# Nanobody replacements against a Sulfolobaceae cupin type-2 domain-containing protein

Target sequence: MDYYLSNISKVEKQKVPIKGSKGAYIQWLVTKNEGAHYAVRRFTLEPNGVIPMHTHKYQETVVIVKGKCKVCVADKTYELKDGDYIFIDGGVKHAFVNYDKELEFFCIIDYPDDMSIQTIDEKCD

Starting nanobody, numbered sequentially along the chain: QVQLQESGGGLVQPGGSLRLSCAASGSVSEIALMGWYRQPPGKQREWVATIYPAVPEFYADSVKGRFAISRDNAKNTVYLQMNDLKPEDTAVYYCNARTTEEESWGQGTQVTVSS

Modelled complex:
Amino acid sequence: MDYYLSNISKVEKQKVPIKGSKGAYIQWLVTKNEGAHYAVRRFTLEPNGVIPMHTHKYQETVVIVKGKCKVCVADKTYELKDGDYIFIDGGVKHAFVNYDKELEFFCIIDYPDDMSIQTIDEKCD
Amino acid sequence: QVQLQESGGGLVQPGGSLRLSCAASGSVSEIALMGWYRQPPGKQREWVATIYPAVPEFYADSVKGRFAISRDNAKNTVYLQMNDLKPEDTAVYYCNARTTEEESWGQGTQVTVSS
């Protein structure tokens, strides 16, 4: 495939598959199915939406495009707003908490040899 | 709650093929992710393949090009087609499903690849 052109509105939202998630949705925009060596994903979190603490071998870069997000990463906590971005290396625990209005961020990940996700029983305070 | 039932394991010669099935029941509309893991004799359980509801499947490097994961949403069933089987593929194969509330596992099905 030489290129792929579409619109986000054509991609069905799916629930984030992490234990304890609430009000959190993912859309897969570009993946290996389009020939990419990475994936571009869009996340939408409702007010009070949560993606709990988890880890995985794949790296990710998160770009906030709408709203505010509390991000727990390693042993630190940050508040990100639209225009902020963060790179999270593989194996680093992280969580996203929306305590305000609707939150939207894009997420780019690579494809290591293990794409599984491990949940961590730890709160993002 | 989600219940998982694997089937299709057995004894096969090297180079042979098997198709595993994992039938999901219960709260199947809540399933956000399904996959296969395996536990070789004397080793820890390892990830094999993952399939998302509407987007791509992923594979461990050791099985790429030989294994194919697929899903039949009408039957709430996930399949693992295993081709060109090798002795190293000998393991108990476990189906896994994730919802926002729970992670569910089947009881496992034995695959033995022996000459």
């Amino acid at each position: 495939m030489d290129y792929y052109l579409s619109n986000i509105s054509k991609v069905e939202k799916q629930k984030v598959p992490i234990k304890g998630s609430k009000g959190a949705y993912i859309q897969w925009l570009v993946t290996k199915n389009e020939g990419a060596h990475y994936a571009v994903r869009r996340f939408t979190l409702e007010p009070n939406g949560v993606i709990p603490m988890h880890t995985h071998k794949y790296q990710e870069t998160v770009v906030i495009v709408k709203g505010k997000c509390k991000v727990c990463v390693a042993d630190k906590t940050y508040e990100l707003k639209d225009g902020d971005y963060i790179f999270i290396d593989g194996g680093v625990k992280h969580a996203f908490v929306n305590y305000d209005k609707e939150l939207e961020f894009f997420c780019i990940i690579d494809y290591p040899d293990d794409m599984s996700i491990q949940t961590i029983d730890e709160k993002c305070d | 709650q989600v219940q998982l039932q694997e089937s299709g394991g057995g004894l096969v010669q090297p180079g042979g093929s098997l198709r595993l099935s994992c039938a999901a029941s219960g709260s199947v509309s809540e399933i956000a992710l399904m996959g296969w893991y395996r536990q070789p004799p004397g080793k820890q359980r390892e990830w094999v393949a993952t399939i998302y509801p509407a987007v791509p499947e992923f594979y461990a490097d050791s099985v790429k090009g030989r294994f194919a994961i697929s899903r039949d949403n009408a039957k709430n069933t996930v399949y693992l087609q295993m081709n060109d089987l090798k002795p190293e593929d000998t393991a108990v194969y476990y189906c896994n499903a994730r919802t926002t509330e729970e992670e569910s596992w089947g009881q496992g099905t034995q695959v033995t690849v022996s000459s």

All structures and outcomes described here came from computational prediction, and none was measured experimentally.

## The CDR2 tyrosines

The starting nanobody served as the first template, the best design so far against which a candidate was compared. The first candidate carried Tyr59→Lys in CDR2, where the tyrosine had grazed target Asp113. It was predicted to bind worse. The lysine made no lasting contact with the target, so the opposite charges produced no stable salt bridge. The tyrosine may have helped support the loop, although the contacts did not explain the loss.

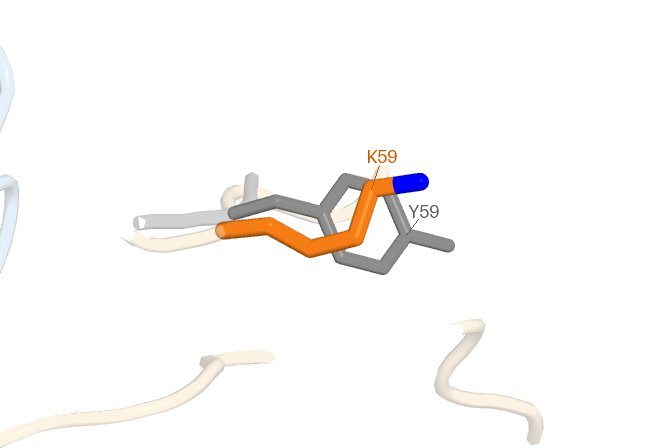
Tyr59→Lys, with no target residue near enough to draw; close-ups show the old side chain in gray, the new one in orange and target residues in blue. Dashes in these pictures mark polar contacts in a single prediction; the text follows the consensus of the predictions, so the two can differ.

Tyr52→Leu altered a CDR2 residue that rested against target Trp28. Predicted affinity decreased sharply, and the candidate could not be placed reliably on the target. Leucine is hydrophobic but lacks a broad, flat ring, which probably made it a poor partner for the tryptophan.

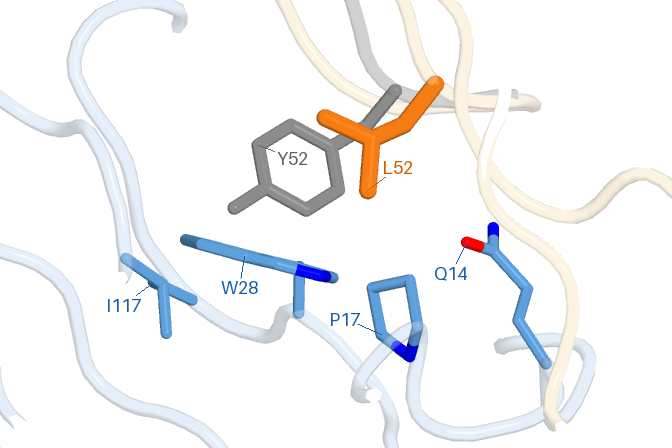
Tyr52→Leu with target Gln14, Pro17, Trp28 and Ile117.

Tyr52→Val/Arg98→Asp changed the same tyrosine together with a CDR3 arginine that lay against target Ile117 and hydrogen-bonded to its backbone. This candidate was predicted to bind much worse, and its position on the target was uncertain. Loss of the ring was again a plausible cause, but aspartate also reversed a charge and shortened a side chain, and the effects could not be separated.

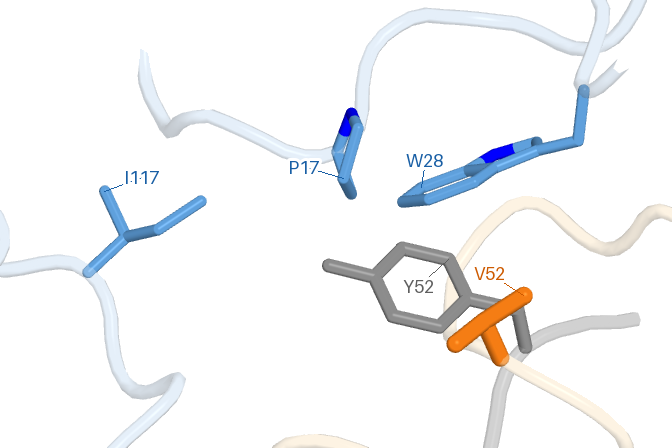
Tyr52→Val with target Pro17, Trp28 and Ile117.

## CDR1 and CDR3 along the target's Pro17 loop

In Ala32→Gly/Arg98→Gln, the CDR1 alanine had contacted target Pro17, and the arginine had engaged target Ile117. Predicted affinity increased, and the candidate became the template. Gly32 only brushed target Pro17, while Gln98 lightly touched target Pro17, Ile18, Lys19, Ile117 and Thr119. Elsewhere, binder Tyr52 gained contact with target Pro17, binder Val55 formed a backbone hydrogen bond to target Gln14, and binder Thr100 left target Lys15. Smaller side chains may have let CDR2 settle more closely, and removing a positive charge near target Lys19 may have helped. Neither replacement was tested alone.

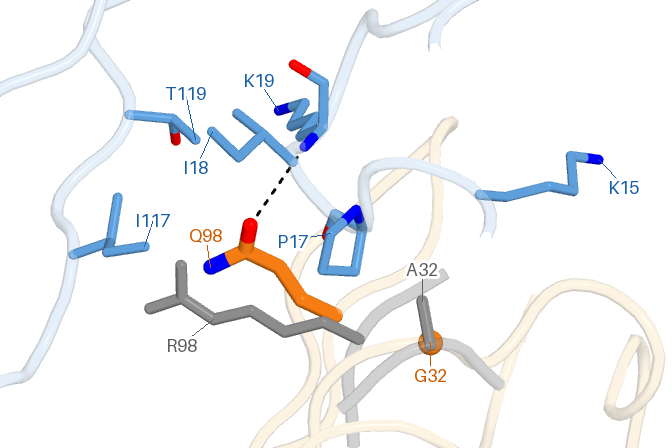
Arg98→Gln and Ala32→Gly with target Lys15, Pro17, Ile18, Lys19, Ile117 and Thr119.

Thr99→Val/Thr100→Gln changed adjacent CDR3 residues. Thr99 had skimmed target Pro17, Ile18 and Lys19, while Thr100 had shared a backbone hydrogen bond with target Gly20 and contacted target Ser21. The pair was predicted to impair binding severely, and no dependable binding arrangement emerged. Losing the hydroxyl at 99 or the short, branched side chain at 100 might have disturbed the backbone pairing.

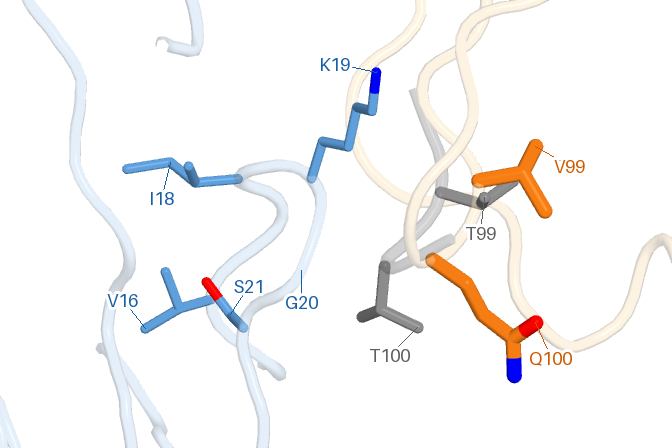
Thr100→Gln and Thr99→Val with target Val16, Ile18, Lys19, Gly20 and Ser21.

## CDR2 around target Trp28

Pro56→Ser replaced a proline that sat against target Trp28. The candidate was predicted to bind worse. Serine made only glancing contact with target Thr31 and Asn33. Binder Val55 now met target Trp28 but lost its hydrogen bond to target Gln14, and binder Tyr52 lost target Pro17. Proline restricts the backbone, so it had probably held the loop in a shape that served these neighbors.

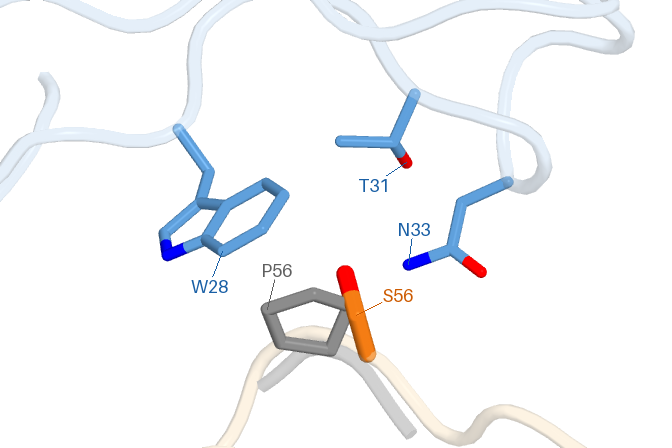
Pro56→Ser with target Trp28, Thr31 and Asn33.

Pro53→Gly/Phe58→Val combined a proline that had just reached target Gln14 with a phenylalanine lodged among target Trp28, Lys32, Tyr111 and Met115. Predicted affinity decreased. Gly53 remained in light contact with target Gln14, and Val58 retained only target Tyr111 and Met115. Binder Pro56 shifted from target Trp28 to Thr31, while binder Tyr52 and Val55 lost the same contacts as in the preceding candidate. Valine was probably too short to fill the site, though added flexibility from glycine could also have contributed.

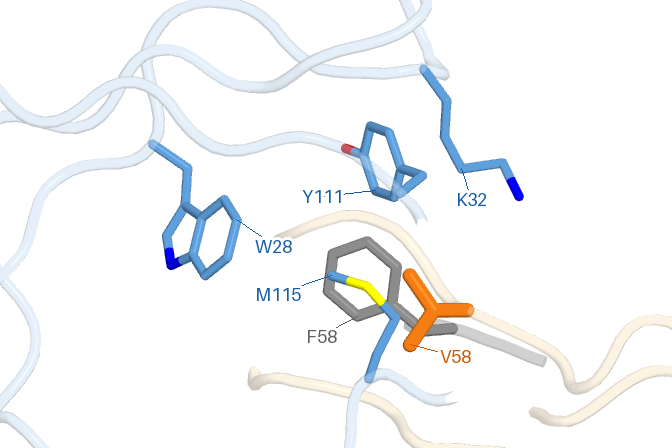
Phe58→Val with target Trp28, Lys32, Tyr111 and Met115.

Phe58→Met changed only that phenylalanine, with its contacts to target Trp28, Lys32, Tyr111 and Met115. It was predicted to impair binding. Methionine kept target Trp28 and Met115 but lost Lys32 and Tyr111. The backbone hydrogen bond to target Gln14 moved from binder Val55 to Pro53, and binder Pro56 exchanged target Trp28 for Asn33. In this template, the flexible side chain apparently positioned the loop less well than the ring had.

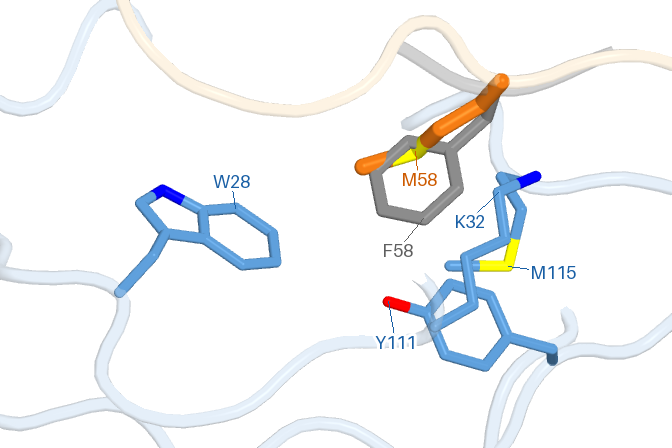
Phe58→Met with target Trp28, Lys32, Tyr111 and Met115.

## Polar positions in CDR2 and CDR3

In Glu57→His/Gln98→Ser, the glutamate had formed a backbone hydrogen bond to target Lys32, and the glutamine had made light contacts around target Pro17 and Ile117. Predicted affinity was essentially unchanged, and the template was retained. His57 preserved the hydrogen bond, as would be expected for a main-chain interaction, while Ser98 only grazed target Pro17. Unless opposing effects had cancelled, neither original side chain was essential.

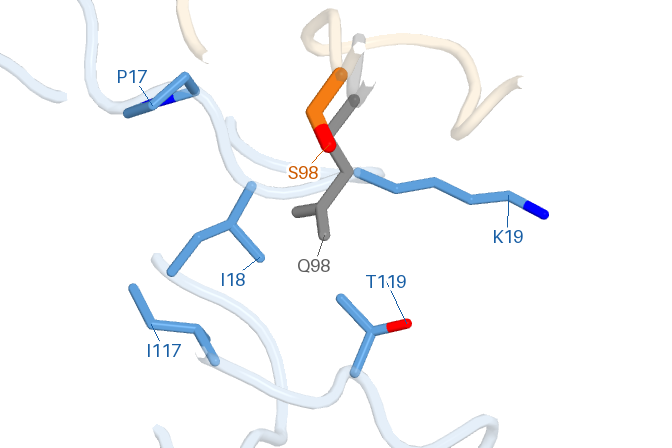
Gln98→Ser with target Pro17, Ile18, Lys19, Ile117 and Thr119.

Tyr59→Asn/Glu103→Arg replaced residues in marginal contact with target Asp113 and Lys19, respectively. The candidate was predicted to bind far worse and could not be positioned with confidence. Such light contacts did not account for so large a loss. Arginine might have been repelled by target Lys19, or removing the tyrosine might again have unsettled CDR2.

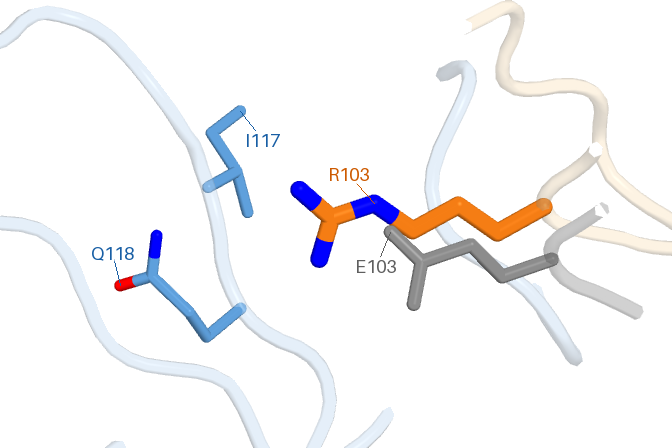
Glu103→Arg with target Ile117 and Gln118.

## CDR2 facing target Pro17 and Gln14

Tyr52→Trp enlarged the ring that contacted target Pro17 and Trp28. The replacement was predicted to improve binding and was carried into the template. Tryptophan kept both partners and extended to target Ile26 and Ile117. Its larger aromatic face probably covered more of this hydrophobic patch, consistent with the poor predictions for the candidates bearing leucine or valine here.

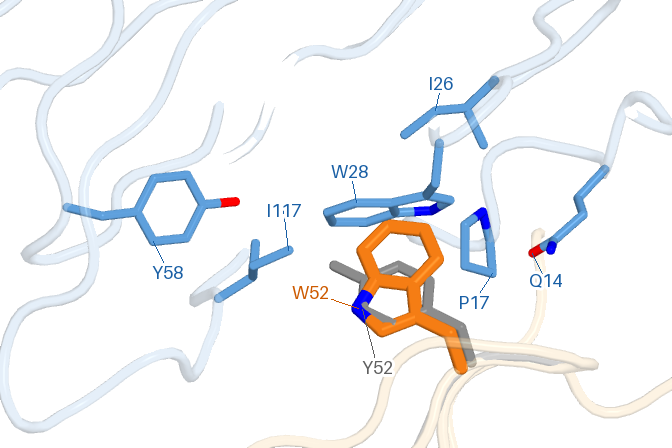
Tyr52→Trp with target Gln14, Pro17, Ile26, Trp28, Tyr58 and Ile117.

Pro53→Arg changed the neighboring residue, which had only brushed target Gln14. This candidate was predicted to bind better and became the template. Arg53 formed a backbone hydrogen bond to target Gln14, and no salt bridge appeared. The benefit may therefore have come from releasing proline's backbone constraint rather than from adding charge. Glycine at this position had not made that bond, although it had been tested only alongside Phe58→Val.

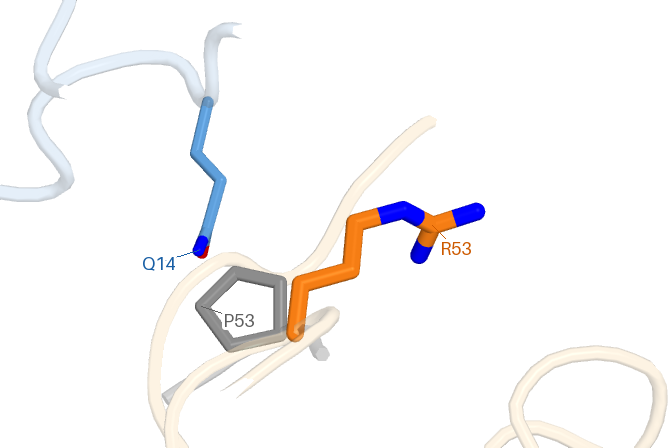
Pro53→Arg with target Gln14.

## CDR3 and CDR1 beside target Lys15 to Ser21

Thr100→Val removed the hydroxyl from the residue that paired with the backbone of target Gly20 and contacted target Ser21. The candidate was predicted to bind about as well as the template, which was kept. Valine preserved both interactions. Elsewhere, binder Ala54 gained a backbone hydrogen bond to target Gln14, and binder Pro56 lost a contact with target Thr31. Valine closely matches threonine in shape, suggesting that shape and backbone placement mattered more here than the hydroxyl.

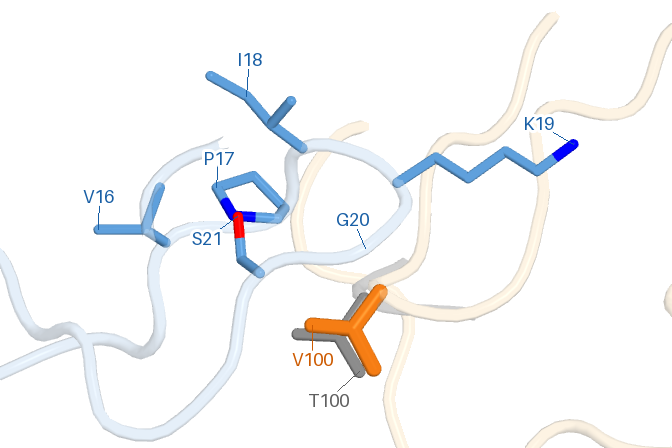
Thr100→Val with target Val16, Pro17, Ile18, Lys19, Gly20 and Ser21.

In Gly32→Leu/Glu101→Asp, the glycine had lightly touched target Pro17, and the glutamate had skimmed target Lys19. Predicted affinity decreased steeply. Leu32 pressed against target Lys15 and Pro17, while Asp101 kept the light contact with target Lys19. Farther away, binder Pro56 lost target Thr31, and framework Asp61 lost a backbone hydrogen bond to target Asp113. The bulky leucine may have tilted the nanobody, gaining local contact at the expense of the overall fit, but an effect of the aspartate could not be excluded.

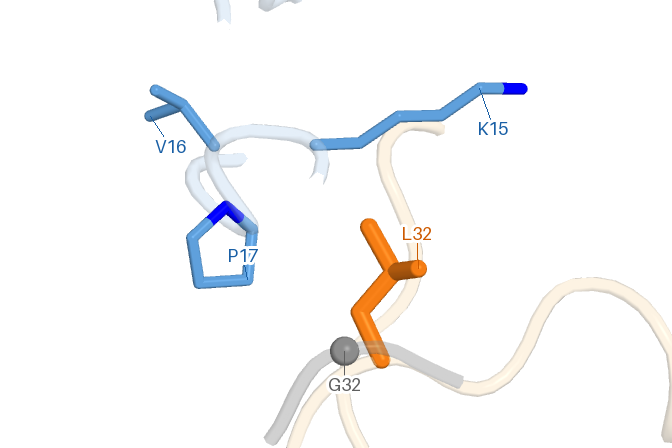
Gly32→Leu with target Lys15, Val16 and Pro17.

## The CDR2 turn and its flank

Val55→Gly/Glu103→Asp changed a CDR2 valine whose backbone hydrogen-bonded to target Gln14 and a CDR3 glutamate that had no persistent target contact in this template. The pair was predicted to improve binding and was carried forward. Gly55 kept the hydrogen bond, and Asp103 grazed target Thr119. Binder Ala54 also bonded to target Gln14 through its backbone, and binder Trp52 firmed up its contact with target Ile117. Glycine can adopt backbone angles unfavorable to valine and may have relaxed the turn, although its contribution was not isolated.

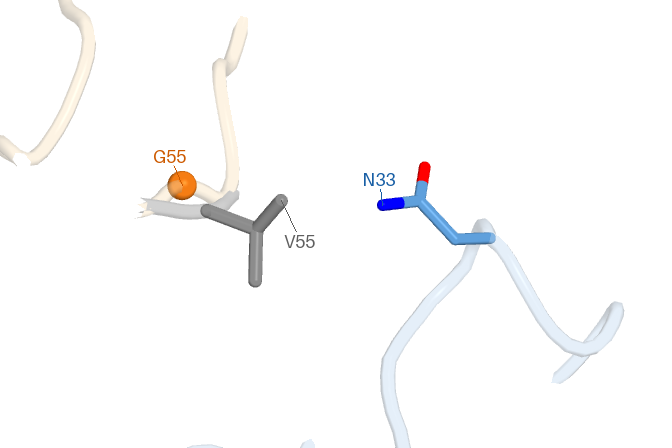
Val55→Gly with target Asn33.

Phe58→Met was then tested in the updated template, where the phenylalanine still contacted target Trp28, Lys32, Tyr111 and Met115. Predicted affinity changed little, and phenylalanine was retained. Methionine lost target Lys32 but this time kept Tyr111 along with Trp28 and Met115, while binder Trp52 lost target Ile117. The intervening replacements may have anchored CDR2 well enough to accommodate a side chain that had earlier been unfavorable.

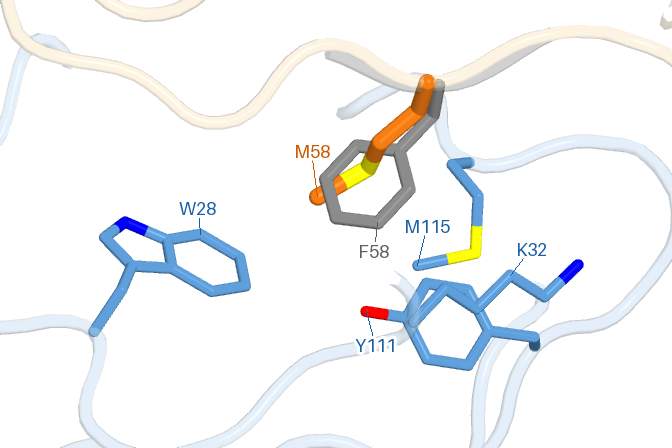
Phe58→Met with target Trp28, Lys32, Tyr111 and Met115.

Pro56→Phe placed an aromatic ring where proline had rested on target Trp28. The candidate was predicted to bind worse. Phenylalanine contacted target Trp28, Thr31 and Asn33, and binder Thr100 regained target Lys15. However, binder Arg53, Ala54 and Gly55 all lost their backbone hydrogen bonds to target Gln14. Serine had also disrupted bonding to that glutamine, so proline's control of the turn probably mattered more than side-chain size.

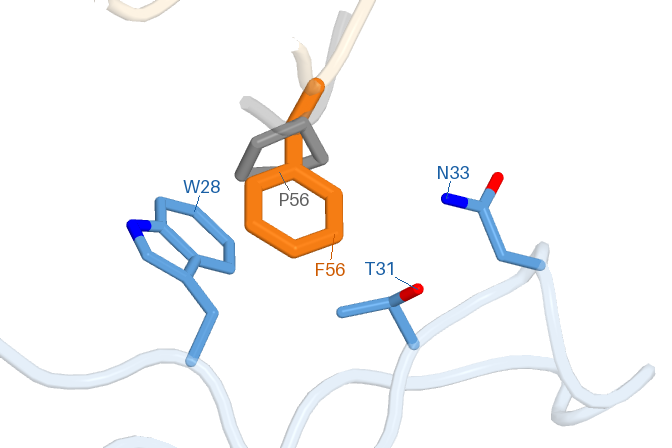
Pro56→Phe with target Trp28, Thr31 and Asn33.

## The resulting complex

The best design carried Ala32→Gly/Tyr52→Trp/Pro53→Arg/Val55→Gly/Arg98→Gln/Glu103→Asp. It was predicted to bind far better than the starting nanobody, and its interface was modelled with confidence.

Final nanobody: QVQLQESGGGLVQPGGSLRLSCAASGSVSEIGLMGWYRQPPGKQREWVATIWRAGPEFYADSVKGRFAISRDNAKNTVYLQMNDLKPEDTAVYYCNAQTTEEDSWGQGTQVTVSS

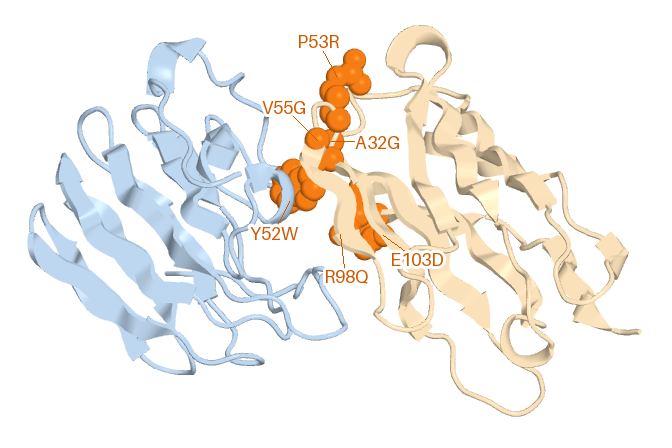
The whole final complex, with the target in pale blue, the binder in pale orange and side chains that differ from the start as orange spheres.

## What the predictions favor

The predictions favored an interface centered on CDR2. Binder position 52 called for a large aromatic side chain, with tryptophan spanning target Pro17, Ile26, Trp28 and Ile117. Position 58 suited a sizable hydrophobic residue against target Trp28, Tyr111 and Met115. Phenylalanine was the safer choice, since tolerance of methionine depended on the template. Between these anchors, binder Arg53, Ala54 and Gly55 presented their backbone to target Gln14, with proline preferred at 56, probably to shape the turn.

Around this core, the favored design had a small residue at binder position 32 and a neutral polar one at 98, though both preferences rested on paired replacements. In the final model, binder Gln98 hydrogen-bonded to the backbone of target Ile117. Threonine or valine at binder position 100 supported backbone pairing with target Gly20. Binder Leu33 contacted target Pro17, and framework Tyr37, Trp47 and Asp61 met the target stretch from Asp113 to Ser116, but these positions were never varied.

The predictions argued against aliphatic residues at binder position 52 and against replacing binder Pro56 or Tyr59. With less certainty, they also disfavored bulk at 32, valine at 58, a positive charge at 103 and the combination Thr99→Val/Thr100→Gln. Added local contact did not raise predicted affinity when it came with the loss of backbone hydrogen bonds elsewhere.